# Fitting a minibinder to an arabinanase domain

A tryptophan on a β-strand distinguishes this binding site, which it shares with several phenylalanines and charged side chains. The target is an extracellular endo-alpha-(1->5)-L-arabinanase C-terminal domain-containing protein from Gammaproteobacteria.

Target sequence: MKQIKMLVIFLIFAAGAAAEGELEGVWELVSGEYVDPKGELVDYQTMKMKSLKIISDSHFSFTSMKGDEFWASGTGKYDFKQGKYTEKLHYNSFGAEPGSEFSFDSKLEGEYWYNSRWDGDKRVEYEVWQRIE

Starting 70-residue minibinder: MAVMSRPTIIFYALLAALKKVLKKLKKTPPDSEEGRRLRAEAKSLYRRIKIADPEFGETEEGKAIEKYLN

Backbone model:
Amino acid sequence: MKQIKMLVIFLIFAAGAAAEGELEGVWELVSGEYVDPKGELVDYQTMKMKSLKIISDSHFSFTSMKGDEFWASGTGKYDFKQGKYTEKLHYNSFGAEPGSEFSFDSKLEGEYWYNSRWDGDKRVEYEVWQRIE
Amino acid sequence: MAVMSRPTIIFYALLAALKKVLKKLKKTPPDSEEGRRLRAEAKSLYRRIKIADPEFGETEEGKAIEKYLN
């Protein structure tokens, strides 16, 4: 009886805590789109976007290319809970201040990871990542 | 726009960095060691901006920057 009650309590709290470390691994950018500086929707495939994102227990690191040209990189800490993925930059290639945060509405479904950024009801960025580790 | 895509944020961050370098370059003797360093830095940032937004070089701002650096 006491063990069953403790098990139920742990199961309830574990279910409410979400799966810590669920993002851990290596992710490859599969597709996406974004609104460019002119306000136009640009497809990642048209831009030959390639990216790898490495996720540890508490840190992220990404490197992105446009074709064979280096485009951008960033590293820092992340948080993933309640359908929100947030990156806090420590180091980056593009002059963002240390501590800058980037947040996404985020959904993990099997081997695929979906991130969206919204400006009101307009989606300004959409990323699809596939787990390769 | 209150919320921007990461690519657009990157573009504006690089552009801001380039503008700071250009401001210093305009106040530095162009044939000095520091002037040459600042010009090289500006050229590097401009190239990266064009990777971030391929059409930037066709804007009036991009044309002016390219003319100044060349």

That tryptophan, target Trp71, initially met binder Pro7 and Ile10 from helix 1 and Ile51 from helix 2. All structures and binding changes here were computed, not measured. Each design was built from, and compared with, the best so far, called the incumbent.

## 1. Positions 4 and 53

Mutating methionine 4 to leucine and aspartate 53 to phenylalanine gave tighter predicted binding, and both were kept. Leu4 preserved a backbone hydrogen bond to target Arg117. In another binder loop, Asp53 had only grazed target Pro37, whereas Phe53 rested against Pro37 and Lys38. The added packing may have helped, although neither mutation was isolated.

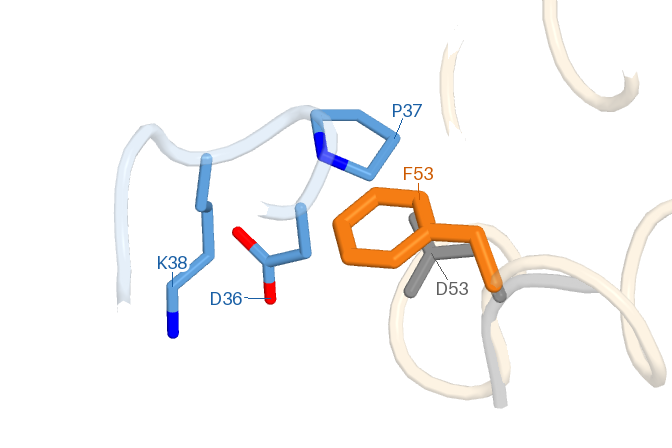
Aspartate 53 to phenylalanine, with the old side chain gray, the new orange, and target Asp36, Pro37 and Lys38 blue. These views use one predicted model apiece and draw its polar contacts as dashes; the text counts only contacts that most of the models share.

## 2. Positions 7 and 8

For proline 7 to alanine with threonine 8 to tyrosine, the computed verdict was a large loss. Pro7 had touched target Tyr34 and Trp71, while Thr8 had hydrogen-bonded to the target's Val35 backbone. No reliable pose emerged to explain the result.

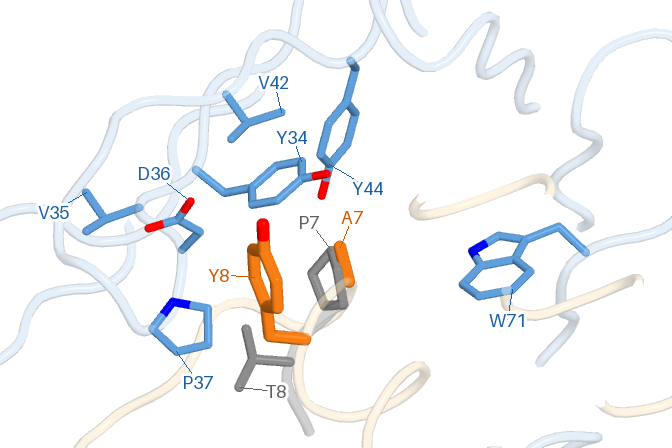
Proline 7 to alanine and threonine 8 to tyrosine, near target Tyr34, Val35 and Trp71.

## 3. Positions 51 and 53

Isoleucine 51 to asparagine with phenylalanine 53 to alanine was predicted to impair binding severely. Asn51 still reached target Lys66 but lost Glu69 and Trp71, and Ala53 gave up target Pro37 and Lys38. Thinner contact at either position could be responsible.

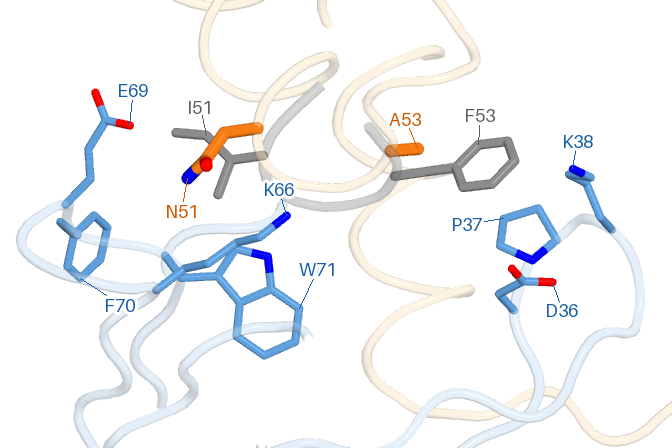
Isoleucine 51 to asparagine and phenylalanine 53 to alanine, near target Pro37, Lys66 and Trp71.

## 4. Positions 3 and 51

With valine 3 to glutamate and isoleucine 51 to arginine, modelled affinity declined sharply. Glu3 gained a salt bridge to target Arg117, but Arg51 merely brushed target Phe70 and Trp71, and binder Ile10 lost Trp71. The lost packing may have outweighed the new charge pair.

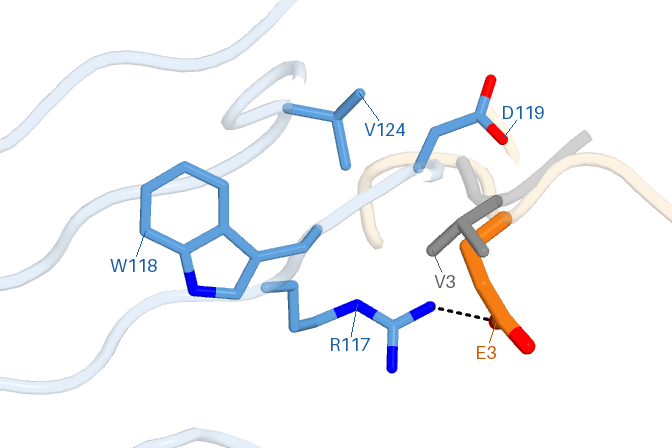
Valine 3 to glutamate, beside target Arg117, Trp118 and Asp119.

## 5. Positions 3 and 13

The binder with valine 3 to lysine and alanine 13 to isoleucine was predicted to outbind the incumbent, and replaced it. Lys3, in the N-terminal loop, added a backbone hydrogen bond to target Asp119. On helix 1, Ala13 had scarcely reached target Phe94, while Ile13 covered Phe94, Gly95 and Ala96, a patch suited to a larger hydrophobic group. Either mutation could have contributed.

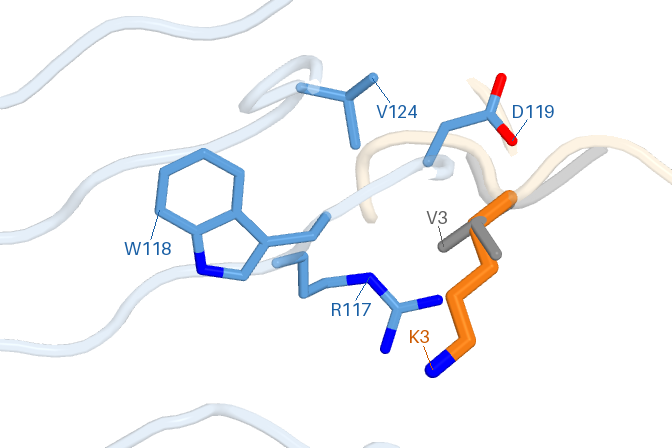
Valine 3 to lysine, beside target Arg117, Trp118 and Asp119.

## 6. Positions 6 and 11

Arginine 6 to histidine and phenylalanine 11 to histidine came next, and predicted binding dropped steeply. Arg6 had formed a salt bridge with target Glu87 and leaned on Phe62 and Phe102, while Phe11 had covered target Pro37. The variant could not be placed reliably, leaving the cause unclear.

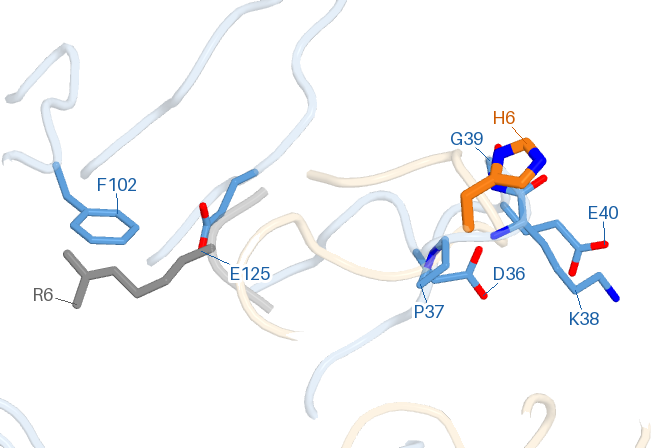
Arginine 6 to histidine, overlaid on the incumbent's pose, with target Phe102 and Glu125.

## 7. Positions 7 and 9

Proline 7 to alanine with isoleucine 9 to leucine left predicted binding about level, and the incumbent stayed. Ala7 still met target Tyr34 and Trp71, and Leu9 still met target Phe102. These nonpolar replacements apparently did the same jobs, casting suspicion on Tyr8 in design 2.

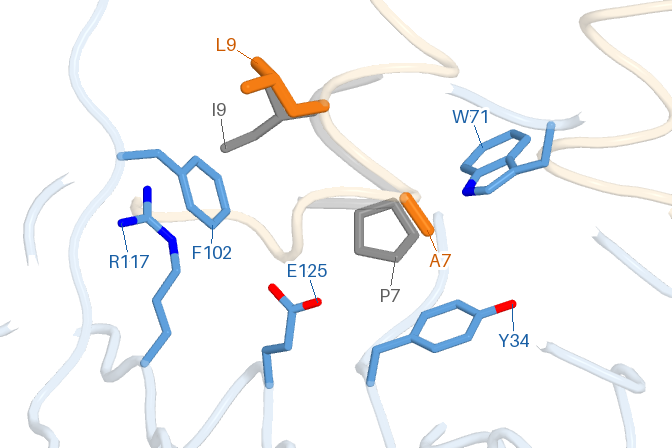
Proline 7 to alanine and isoleucine 9 to leucine, near target Tyr34, Trp71 and Phe102.

## 8. Positions 7 and 53

Proline 7 to serine with phenylalanine 53 to glutamine registered a large computed loss. Ser7 kept target Tyr34 but lost Trp71, and Gln53 hydrogen-bonded to target Asp36 but left Lys38. The new bond may have been a poor trade for nonpolar contact.

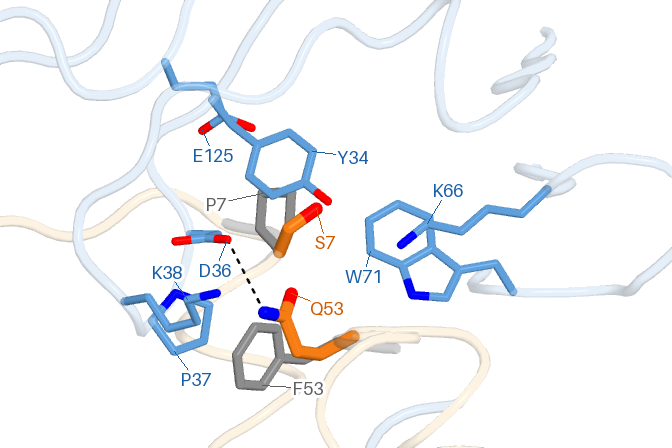
Proline 7 to serine and phenylalanine 53 to glutamine, near target Tyr34, Asp36 and Trp71.

## 9. Positions 5 and 8

Serine 5 to aspartate with threonine 8 to tyrosine greatly impaired modelled binding. Both original residues had hydrogen-bonded to the target's Val35 backbone. The binder now sat differently, with Asp5 salt-bridged to target Lys66 and Tyr8 against target Tyr34, Asp36 and Pro37. The small hydroxyl side chains probably helped set the original pose.

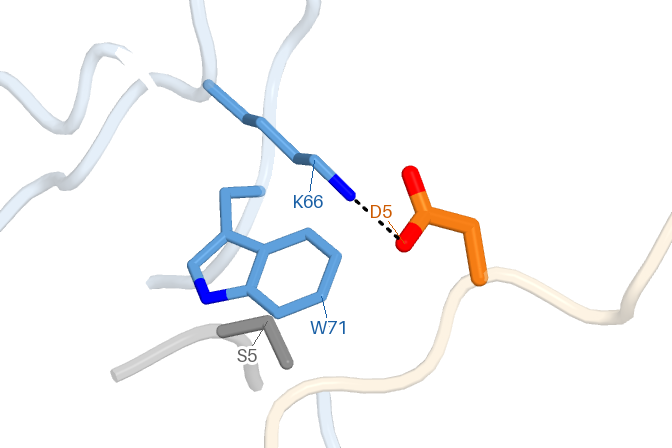
Serine 5 to aspartate, with the old binder overlaid on the new pose, near target Lys66 and Trp71.

## 10. Position 6

With arginine 6 to asparagine alone, computed affinity fell far below the incumbent's. No dependable pose remained, but this design isolated position 6. Short, neutral asparagine presumably could not replace arginine's reach and its charge pairing with target Glu87.

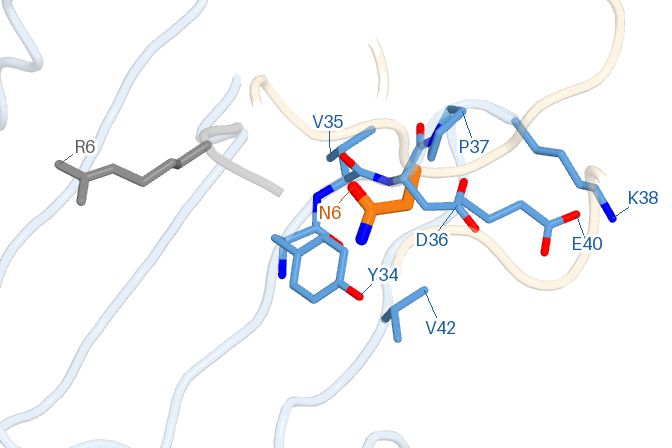
Arginine 6 to asparagine, overlaid on the incumbent's pose, with target Tyr34, Val35 and Asp36.

## 11. Positions 7 and 10

The binder with proline 7 to alanine and isoleucine 10 to phenylalanine was predicted to underperform badly. Ala7 kept its contacts, but Phe10 lost target Trp71 while retaining Phe94, and contacts shifted at binder Lys3 and Arg6. Since design 7 tolerated Ala7, the bulky ring was the likelier cause.

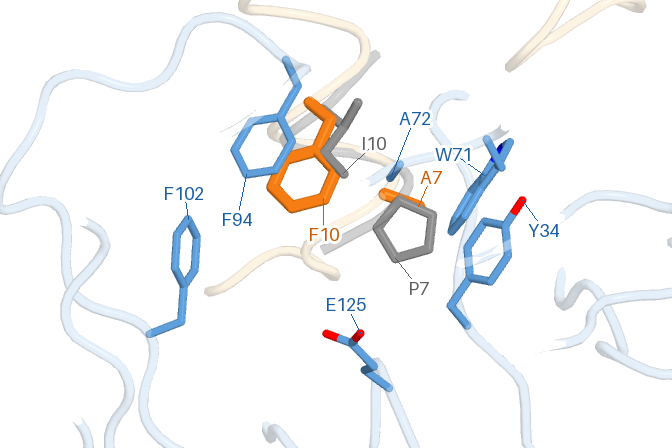
Proline 7 to alanine and isoleucine 10 to phenylalanine, near target Trp71 and Phe94.

## 12. Positions 4 and 53

Leucine 4 to valine and phenylalanine 53 to histidine followed, and predicted binding dropped. Val4 retained the backbone bond to target Arg117, while His53 exchanged target Lys38 for Tyr34. Binder Glu55 also lost its salt bridge to Lys38, and binder Lys3 released target Asp119, so the cost may have been partly indirect.

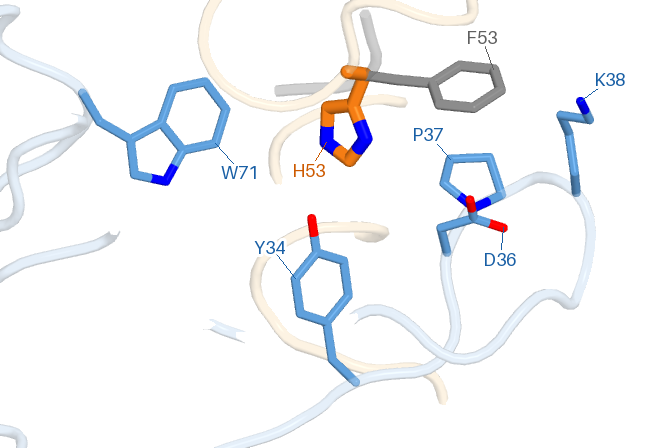
Phenylalanine 53 to histidine, beside target Tyr34, Pro37 and Lys38.

## 13. Positions 6 and 14

Arginine 6 to glutamate with leucine 14 to methionine gave far looser predicted binding. Met14 sat more fully against target Phe94, but Glu6 brought negative charge near target Glu87, Glu125 and Glu127. Repulsion in place of a salt bridge probably dominated.

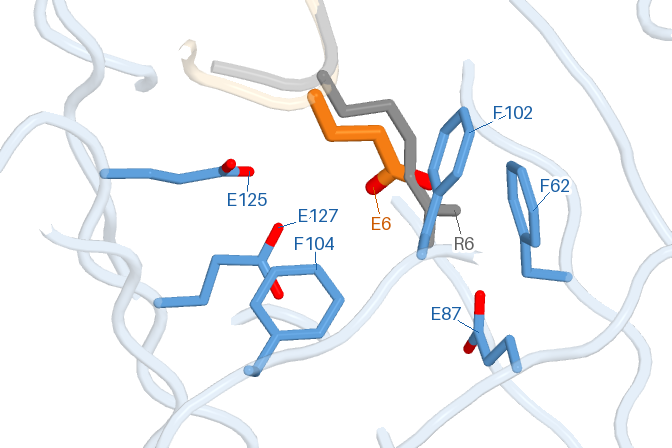
Arginine 6 to glutamate, among target Glu87, Glu125 and Glu127.

## 14. Position 51

Isoleucine 51 to glutamine produced a computed gain and was carried forward. Gln51 kept the contact with target Trp71 and the backbone bond to Lys66, adding hydrogen bonds to target Glu69 and the Phe70 backbone. Glutamine seemed to have a suitable length for combining polar bonds with packing, which neither asparagine nor arginine had managed at Trp71.

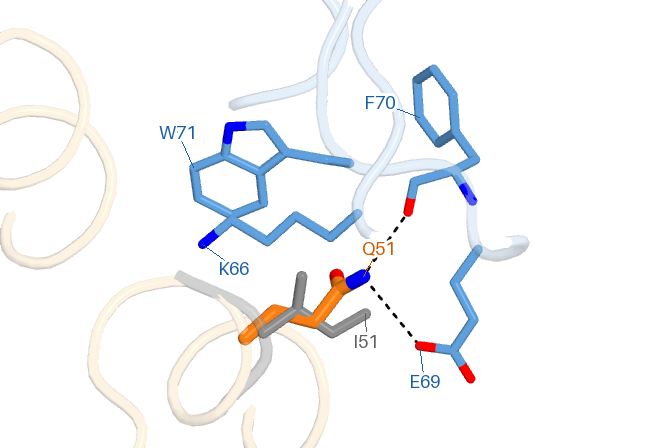
Isoleucine 51 to glutamine, beside target Lys66, Glu69, Phe70 and Trp71.

## 15. Positions 53 and 55

Phenylalanine 53 to glutamate with glutamate 55 to tyrosine made little predicted difference, and neither was kept. Glu53 hydrogen-bonded to target Tyr34 but lay near the target's acidic Asp36. On helix 3, Tyr55 gave up the salt bridge to target Lys38 yet covered Pro37 and Lys38, perhaps substituting for the lost phenylalanine.

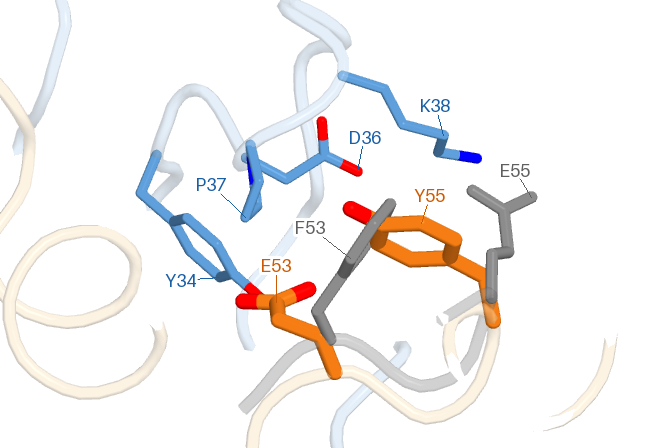
Phenylalanine 53 to glutamate and glutamate 55 to tyrosine, near target Tyr34, Pro37 and Lys38.

## 16. Positions 47 and 52

With arginine 47 to histidine and alanine 52 to glutamate, both on helix 2, modelled affinity declined sharply. His47 replaced a salt bridge to target Glu69 with a hydrogen bond, and Glu52 added a hydrogen bond to target Trp71. Either the lost charge pair or the cost of partly burying a carboxylate could explain the decline.

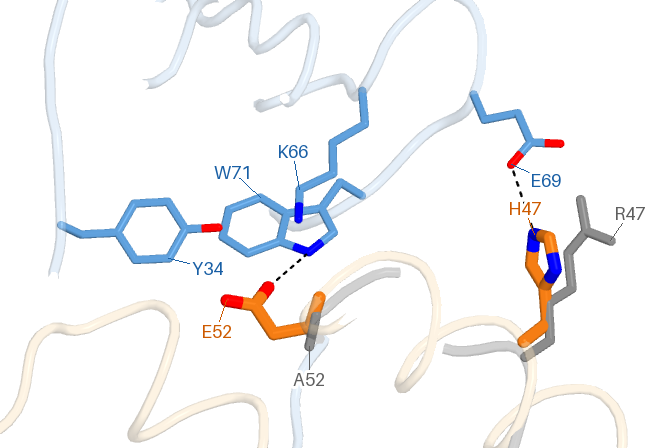
Arginine 47 to histidine and alanine 52 to glutamate, near target Glu69 and Trp71.

## 17. Positions 3 and 6

The binder with lysine 3 to methionine and arginine 6 to proline was predicted to trail the incumbent by far. Lys3 had lain along target Arg117 to Asp119, and Arg6 had paired with target Glu87. No trustworthy pose resulted, though the outcome echoed the other Arg6 replacements.

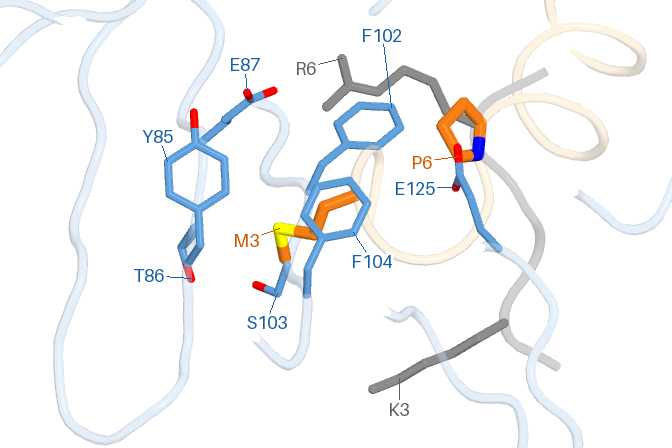
Lysine 3 to methionine and arginine 6 to proline, overlaid on the incumbent's pose, with target Glu87 and Phe102.

## 18. Positions 4 and 8

Leucine 4 to tyrosine was paired with threonine 8 to tyrosine, and predicted binding dropped steeply. Tyr4 kept the backbone bond to target Arg117. Tyr8 lay against target Asp36 and Pro37, but neither it nor binder Ser5 bonded to target Val35, again suggesting that tyrosine was too large there.

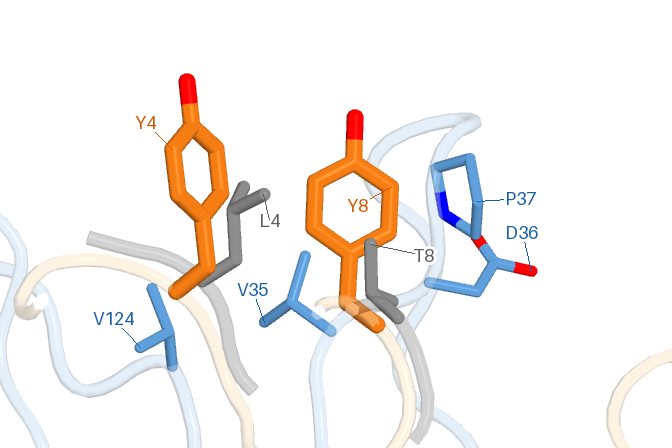
Leucine 4 to tyrosine and threonine 8 to tyrosine, near target Val35, Pro37 and Val124.

## 19. Positions 7 and 10

Proline 7 to arginine with isoleucine 10 to valine gave far looser predicted binding. Pro7 had touched target Tyr34, and Ile10 had spanned target Trp71 and Phe94. Crowding by arginine or valine's shorter reach might be responsible, but no credible pose was available to tell.

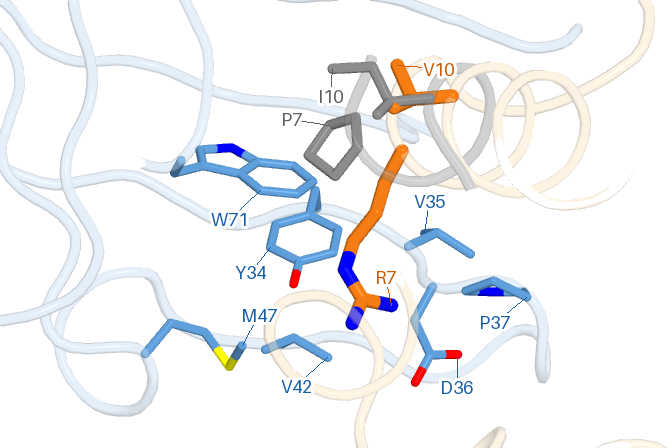
Proline 7 to arginine and isoleucine 10 to valine, overlaid on the incumbent's pose, with target Tyr34 and Trp71.

## What the target wants

Design 14 was the overall best, predicted to bind far better than the start. It carried the new residues Lys3, Leu4, Ile13, Gln51 and Phe53.

Final sequence: MAKLSRPTIIFYILLAALKKVLKKLKKTPPDSEEGRRLRAEAKSLYRRIKQAFPEFGETEEGKAIEKYLN

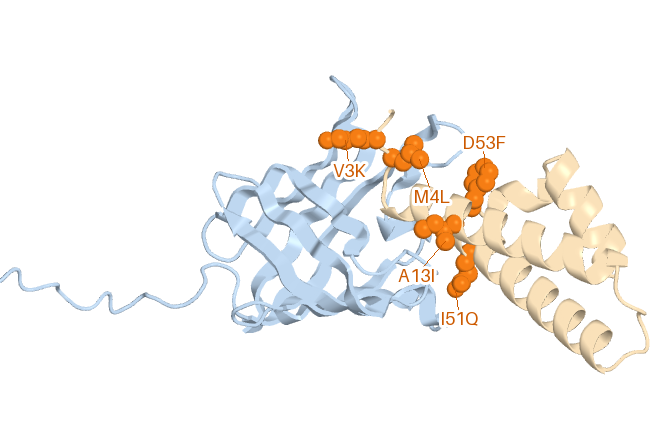
The final complex, with the target pale blue, the binder pale orange and the mutated side chains as orange spheres.

The predictions favored a long, positive arginine at binder position 6, facing target Glu87, Phe62 and Phe102, and small hydroxyl residues at 5 and 8 for the target's Val35 backbone. Isoleucines at 10 and 13 suited the hydrophobic patch around target Phe94. Binder Gln51, the only isolated gain, linked target Glu69, Phe70 and Trp71, with binder Arg47 also pairing with Glu69. An aromatic ring at 53, or perhaps 55, suited target Pro37 and Lys38, while binder positions 3 and 4 supplied backbone bonds to target Asp119 and Arg117.

Above all, the predictions argued against replacing Arg6. They also disfavored aromatic bulk at binder positions 8 and 10, polar residues at 7, acids at 5 and 52, and asparagine or arginine at 51, although these warnings came from paired mutations and were less certain.